User: The target is Tyrosine specific protein phosphatases domain-containing protein, from Deltaproteobacteria bacterium.

Target sequence: MPEVIVPFDGSYWVVENKLLAGPYPGSIDVHITDVRLRNLLGCGIRHVIDLTEGHEVYYYSKGWAHYEDRLRSLAFKLGQEVRVVNFPIVDMEVPSRLLMVKILDDIDRALAQGYPAYVHCWGGLGRTGTVVGCYLARHNMACGDEALEKIIQLRRNNPFADYPSPQTSVQREMIRSWRAGE

Starting minibinder: MDERDRRELMEEVREFLREVERNNGNLDPEQLEKLRELFRRMSKVFADNLHDDPEFRRLYKVMKYLFFYFFFR

Computed backbone of the complex, before any changes:
Amino acid sequence: MPEVIVPFDGSYWVVENKLLAGPYPGSIDVHITDVRLRNLLGCGIRHVIDLTEGHEVYYYSKGWAHYEDRLRSLAFKLGQEVRVVNFPIVDMEVPSRLLMVKILDDIDRALAQGYPAYVHCWGGLGRTGTVVGCYLARHNMACGDEALEKIIQLRRNNPFADYPSPQTSVQREMIRSWRAGE
Amino acid sequence: MDERDRRELMEEVREFLREVERNNGNLDPEQLEKLRELFRRMSKVFADNLHDDPEFRRLYKVMKYLFFYFFFR
């Protein structure tokens, strides 16, 4: 298989050049944040789906700015627009079925409009893996246990590949039960 | 993983976190490798559907924070 270029460690293409998944793109180091955000824009991402909750910024950021304003600023300097949409999911849990449908619809809408999308949580493992699995199922790319195996395959060259994605039994069960077209 | 193995892992994690606290959050290379290994072991508990412990979940969240703080930079 040819090597696929990703903007930073932990990210992986779910659909090459269209849907990217991975960890929180910011860092406590502002310069690292800038590099990651430039690389994100450089690989074509113009729509970002943030699955984190507000209180996570308190625990993880230790005062670093939300990446959102900086991402918009960097995109503006390129003459481009970028959208960040927040669909918060409790860490290590699943969203309601209705919320998952809204997330998948938002991804589909962005891609239909020609805007490659990035979906992330904090680590890029649990909540992100859950959305990726349901996306695969919705689009009949993989269903049931095959969706879980597909995530492993998609992440095979990821430096964090030996950490489970998704993380919890309820997350795996949501993926297993998700049906094509849903 | 059985109940005893999970409890032993949790005690290793608690001891590690006490070490981190004593060093004011500064980790040397051996401690960084310990962090990586403990987080890997805890992550496997969720993958194997062997968890249902609020204290384990709380410890996991702390270790997840430290792991990404140090290794995803």

Advisor: All structures and binding effects discussed here are computed predictions, not measurements.

User: Would K64->R tighten or loosen the binder's grip on the target?

Advisor: Neither, the predictions suggest. Arginine keeps the salt bridge to target D91 and adds hydrogen bonds to target Y60 and Q167. These bring no clear advantage, so the parent sequence, the best design so far, keeps K64.

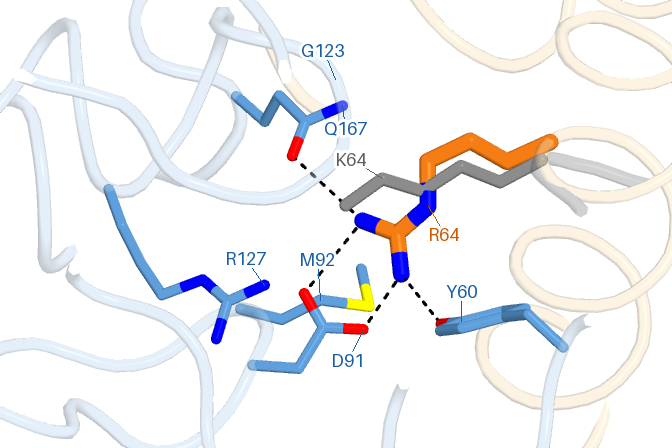
K64->R near target Y60, D91 and Q167, with the old side chain gray, the new one orange and target residues blue. The close-ups each come from a single predicted structure, whose polar contacts are dashed; the description keeps to bonds found in a majority of the models.

User: Any binding benefit from F46->W/F68->Y?

Advisor: None, it's a predicted liability. F46 rests against target M92, Q167 and T168, and F68 against target G123 and L125, but the variant cannot be placed reliably. Either larger ring may fit poorly, and both phenylalanines stay.

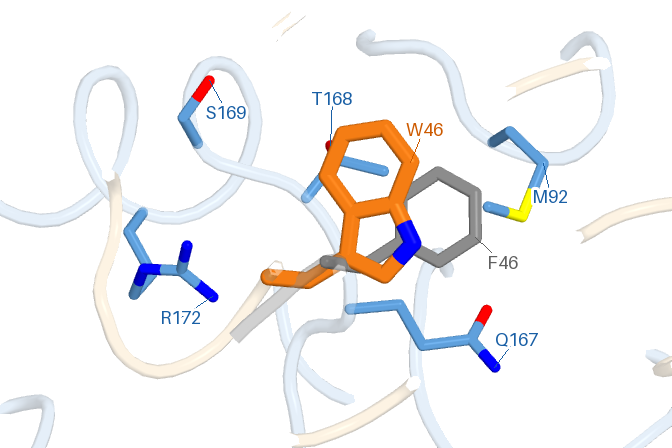
F46->W with target M92, Q167, T168 and R172.

User: Comment on whether binder R36->P favours or disfavours binding.

Advisor: It is predicted to do neither. Both residues only graze target Y163 from helix 2. Proline can disrupt a helix, but no cost shows here. The parent sequence is unchanged.

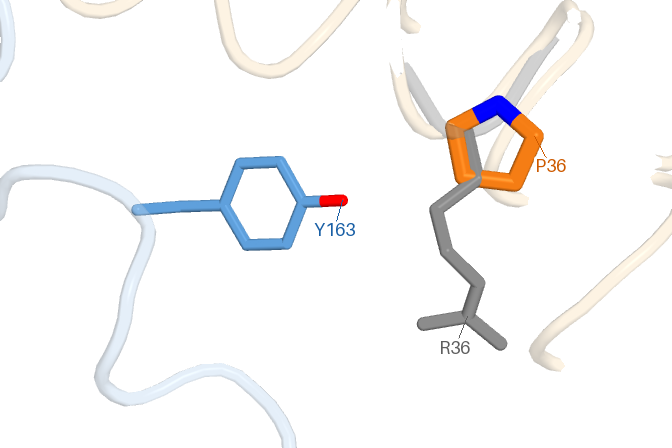
Binder R36->P beside target Y163.

User: Is D48->L a neutral change as far as binding goes?

Advisor: Yes, neutral in the predictions. D48 only brushes target R172, and leucine finds no lasting partner. Binder H51 settles against target T168 and S169, while binder R57 loses its packing with target M92. The mutation is not kept.

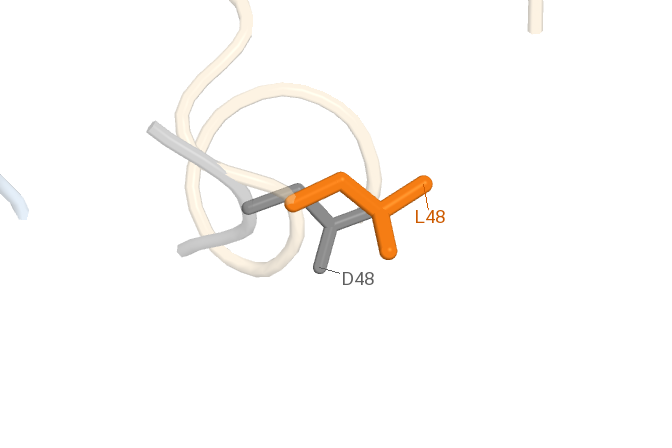
D48->L, with no target residue near enough to draw.

User: Is binding lower or higher after F39->L/Y60->Q in the binder?

Advisor: Predicted binding is much lower. F39 lies against target Y163, while binder Y60 covers target M92 and hydrogen-bonds to Q167. The variant has no dependable bound arrangement and is dropped. One or both rings probably supply important packing surface.

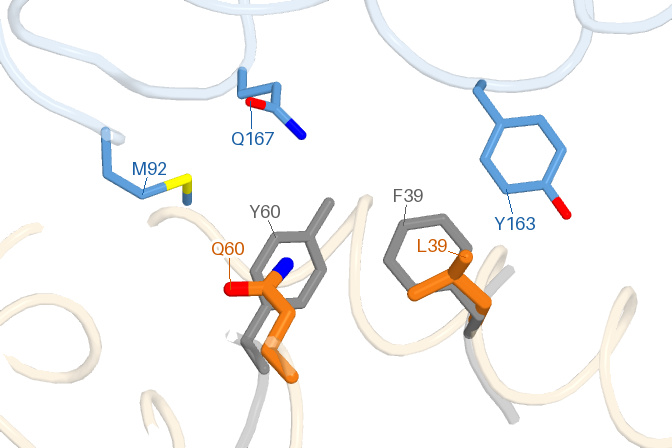
Binder F39->L/Y60->Q with target M92, Y163 and Q167.

User: With F72->L/R73->M, does the binder become less sticky toward the target?

Advisor: No, it is predicted to become stickier. F72 touches target F8, D9, P23, R36 and F160. The smaller leucine keeps F160 and takes over the backbone hydrogen bond to target R36 from binder R73. Methionine lies against target S27 and W122, its backbone bonding to S27. That added packing may explain the gain, though this step doesn't separate the mutations. Both enter the parent sequence.

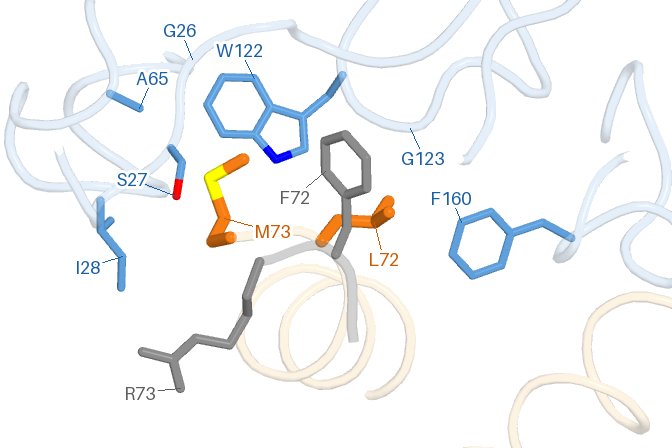
F72->L/R73->M with target S27, W122 and F160.

User: Would binder Y60->F tighten or loosen the grip?

Advisor: Tighten it, according to the predictions. The ring stays on target M92, while the hydrogen bond to target Q167 disappears with the hydroxyl. The ring seems to be what matters, and the bond may not repay the cost of taking a hydroxyl out of water. F60 is carried forward.

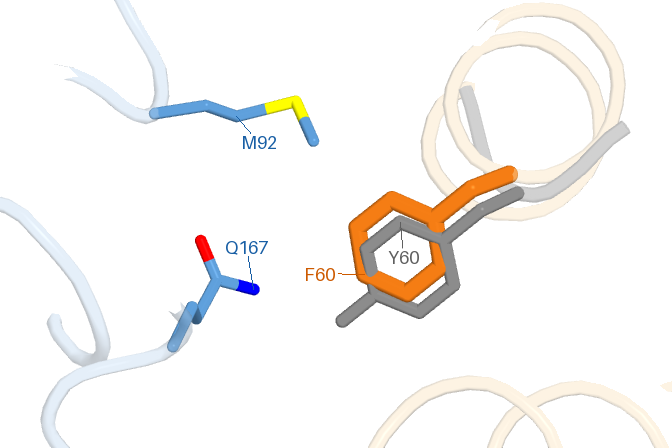
Binder Y60->F with target M92 and Q167.

User: Any binding benefit from H51->D?

Advisor: No predicted benefit, and no harm. This loop histidine has no lasting target contact, and aspartate only skims target T168 and S169. Binder F46 and N49 gain hydrogen bonds to target R172, while binder R57 loses its packing with target M92. The parent sequence is unchanged.

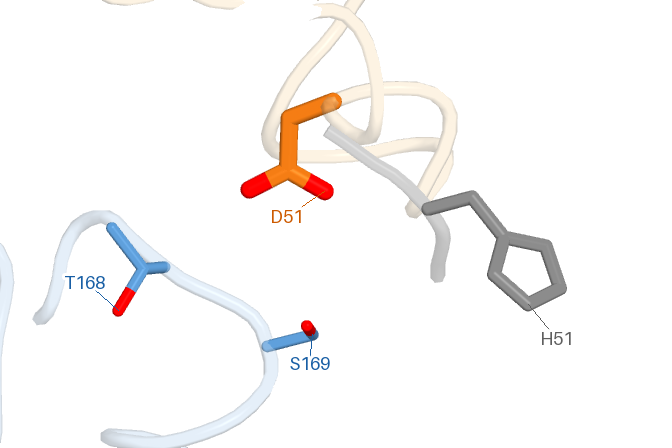
H51->D near target T168 and S169, with the old binder laid onto the new pose.

User: Comment on whether K64->G/F67->V favours or disfavours binding.

Advisor: It disfavours predicted binding. Glycine gives up lysine's salt bridge to target D91 and the hydrogen bond it now makes to Q167. Valine reaches target Y163 but, unlike phenylalanine, misses F160. Both replacements also favour helices less and may unsettle helix 3. Neither is kept.

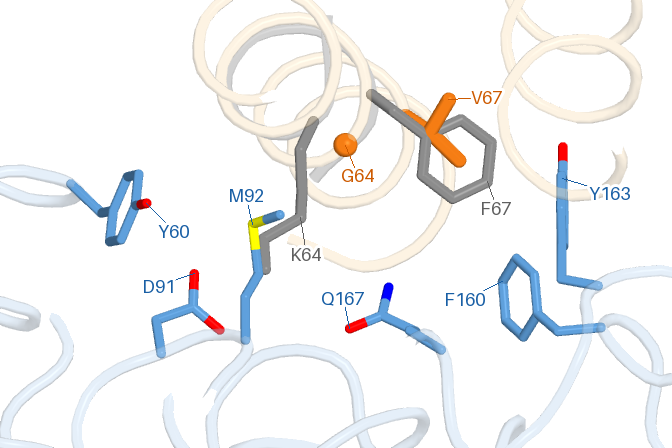
K64->G/F67->V with target D91, F160, Y163 and Q167.

User: Is R4->E/M73->R a neutral change for binding?

Advisor: No, it's predicted to be detrimental. Position 4, in helix 1, has no lasting target contact either way. Arginine at 73 makes backbone hydrogen bonds to target S27 and R36 but lacks methionine's packing against target S27, I28 and W122. That loss is the likelier cause, and the pair is dropped.

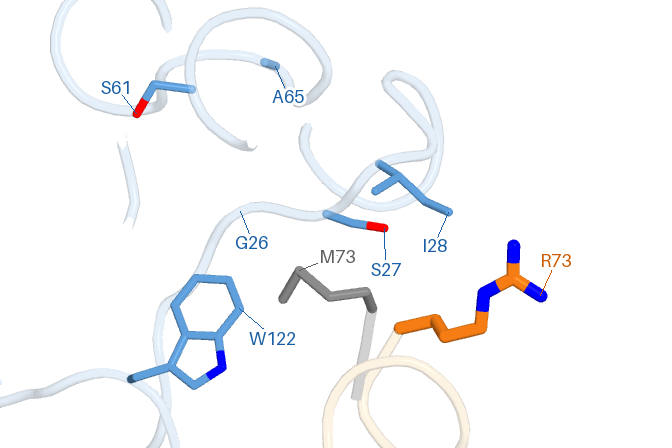
M73->R with target S27, I28 and W122.

User: Is binding lower or higher after R57->K/F67->R?

Advisor: Much lower, as modelled. Lysine at 57 still touches target M92 but loses the salt bridge to E93. Arginine at 67 keeps target Y163, reaches L125 and bonds to the G123 backbone, but leaves F160. A charge probably suits this aromatic patch poorly, though either mutation could be costly. The parent sequence stands.

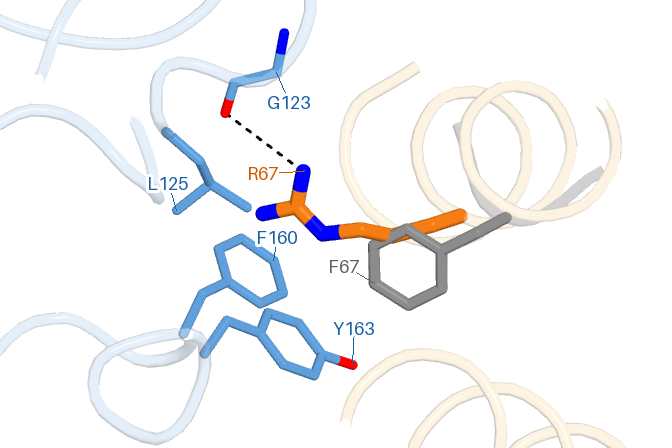
F67->R with target G123, L125, F160 and Y163.

User: With K64->N/F71->E, does the binder become less sticky?

Advisor: No, it is expected to be stickier. Asparagine gives up the salt bridge to target D91, keeps the hydrogen bond to Q167 and nestles against M92. Glutamate lies against target F160, which F71 only grazes. Binder Y65 also gains hydrogen bonds to target Y60 and W122. Helix 3 may sit better overall, but neither mutation can take sole credit. Both join the parent sequence.

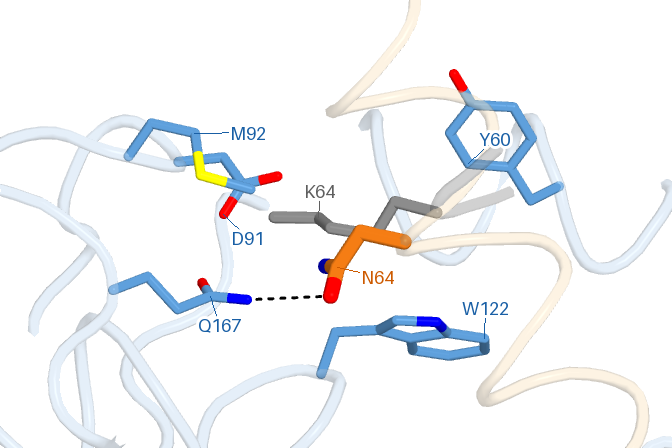
K64->N with target D91, M92 and Q167.

User: Would N64->Q/Y65->K tighten or loosen the grip?

Advisor: Likely neither, going by the predictions. Glutamine keeps the bond to target Q167 and swaps M92 packing for a hydrogen bond to D91. Lysine lies along target Y59 and Y60, losing tyrosine's hydrogen bonds and its contact with target W122. Gains and losses may cancel, and N64 and Y65 stay.

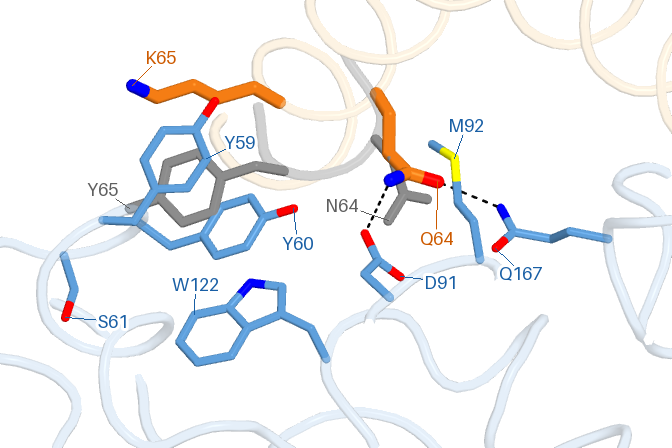
N64->Q/Y65->K with target Y59, Y60, D91, W122 and Q167.

User: Any binding benefit from A47->N/F68->E?

Advisor: None, it's a large predicted liability. Asparagine keeps target P164 and adds contact with R172. Glutamate, however, loses the ring's contacts with target L125 and F160 and puts a negative charge near target D91. Repulsion and lost nonpolar packing are plausible causes, though F68->E isn't tested alone. Both are discarded.

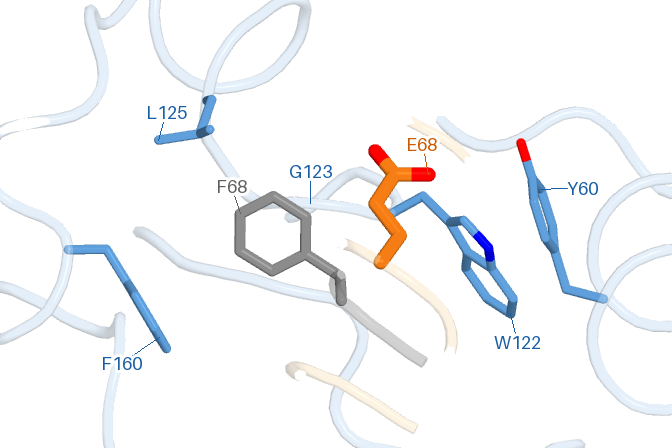
F68->E with target W122, G123, L125 and F160.

User: Comment on whether H51->D favours or disfavours binding in the current parent sequence.

Advisor: It favours predicted binding. Where histidine has no lasting contact, aspartate now hydrogen-bonds to both the backbone and side chain of target S169. Binder F46 and N49 gain bonds to target R172, as they do in the earlier, neutral step, so S169 better explains the benefit. The intervening K64->N/F71->E may have shifted how the loop meets the target. D51 is kept.

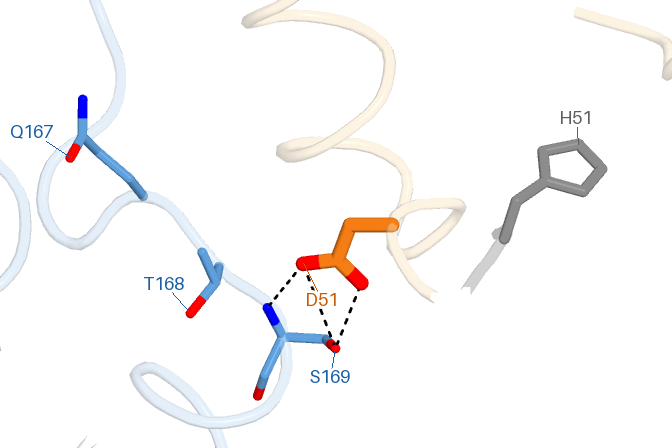
H51->D near target Q167, T168 and S169, with the old binder laid onto the new pose.

User: Is N64->L/L72->Y neutral as far as binding goes?

Advisor: No, it's predicted to be strongly detrimental. Leucine at 64 loses the hydrogen bond to target Q167 and the packing with M92. Tyrosine at 72 keeps target P23 and F160 and adds a bond to the Y24 backbone, but binder Y65 and F68 lose contacts with target W122. The missing polar group, the bulkier ring or both may displace helix 3. Neither is kept.

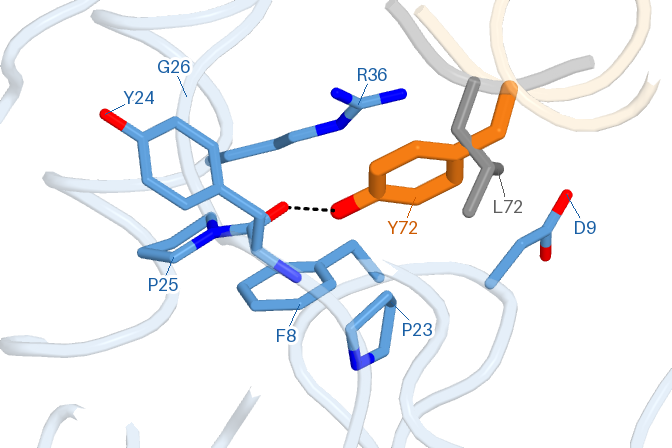
L72->Y with target P23, Y24 and R36.

User: Is binding lower or higher after A47->E/F67->R?

Advisor: Computed binding is much lower. Alanine sits against target P164, which glutamate hardly reaches. Arginine again bonds to the target G123 backbone and loses F160. Two large setbacks sharing F67->R cast suspicion on it, although neither isolates it. The parent sequence is unchanged.

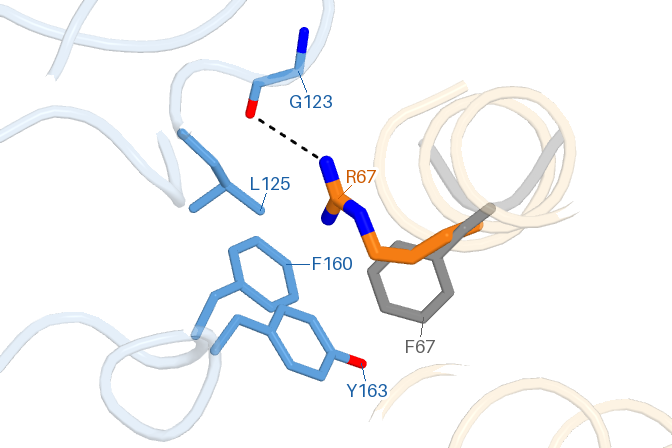
F67->R beside target G123, L125, F160 and Y163.

User: With R57->P/F60->Y, does the binder become less sticky?

Advisor: Yes, less sticky in the predictions. Proline loses arginine's salt bridge to target E93 and its hydrogen bond to the M92 backbone, and may strain helix 3. Tyrosine restores the bond to target Q167, but an earlier step already favours phenylalanine there. The pair is dropped.

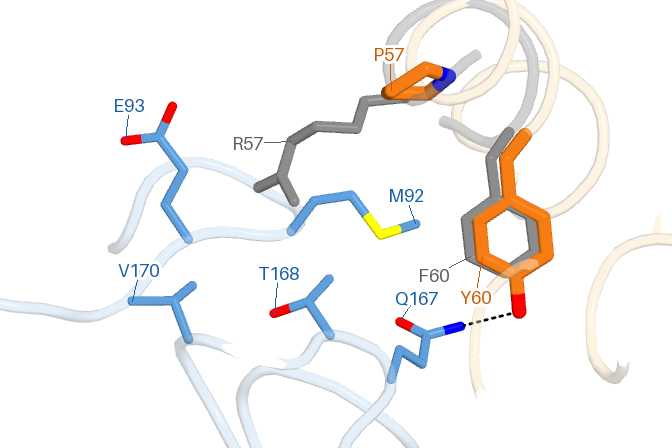
R57->P/F60->Y with target M92, E93 and Q167.

User: Which design comes out best, and what does this target want from a binder?

Advisor: The best design carries H51->D/Y60->F/K64->N/F71->E/F72->L/R73->M. It is predicted to bind far better than the start, with a confidently modelled interface.

Its sequence: MDERDRRELMEEVREFLREVERNNGNLDPEQLEKLRELFRRMSKVFADNLDDDPEFRRLFKVMNYLFFYFELM

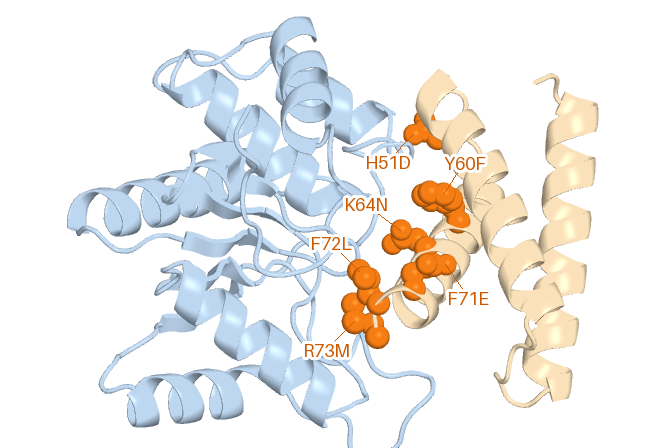
The whole final complex, with the target pale blue, the binder pale orange and side chains that differ from the start as orange spheres.

The predictions favour a largely aromatic and nonpolar face on helix 3. Binder F60 covers target M92, binder F67 meets target F160 and Y163, and binder F68 lies against target W122, G123, L125 and F160. At the tail, they favour leucine at 72 paired with methionine at 73, which reaches target W122. From helix 2, binder F39, F46 and A47 rest against the target stretch from Y163 to T168.

The favoured polar residues are binder R57 opposite target E93, binder D51 where it can reach target S169, and binder N64, introduced together with E71, bonding to target Q167. A salt bridge to target D91 appears dispensable.

The predictions argue against charges at binder positions 67 and 68, glycine or leucine at 64, proline at 57, removing the rings at 39 and 60, and enlarging those at 46 and 68, though each warning rests on paired mutations. They do not reliably reward extra hydrogen bonds, and a mutation that is neutral in one parent sequence can help in another.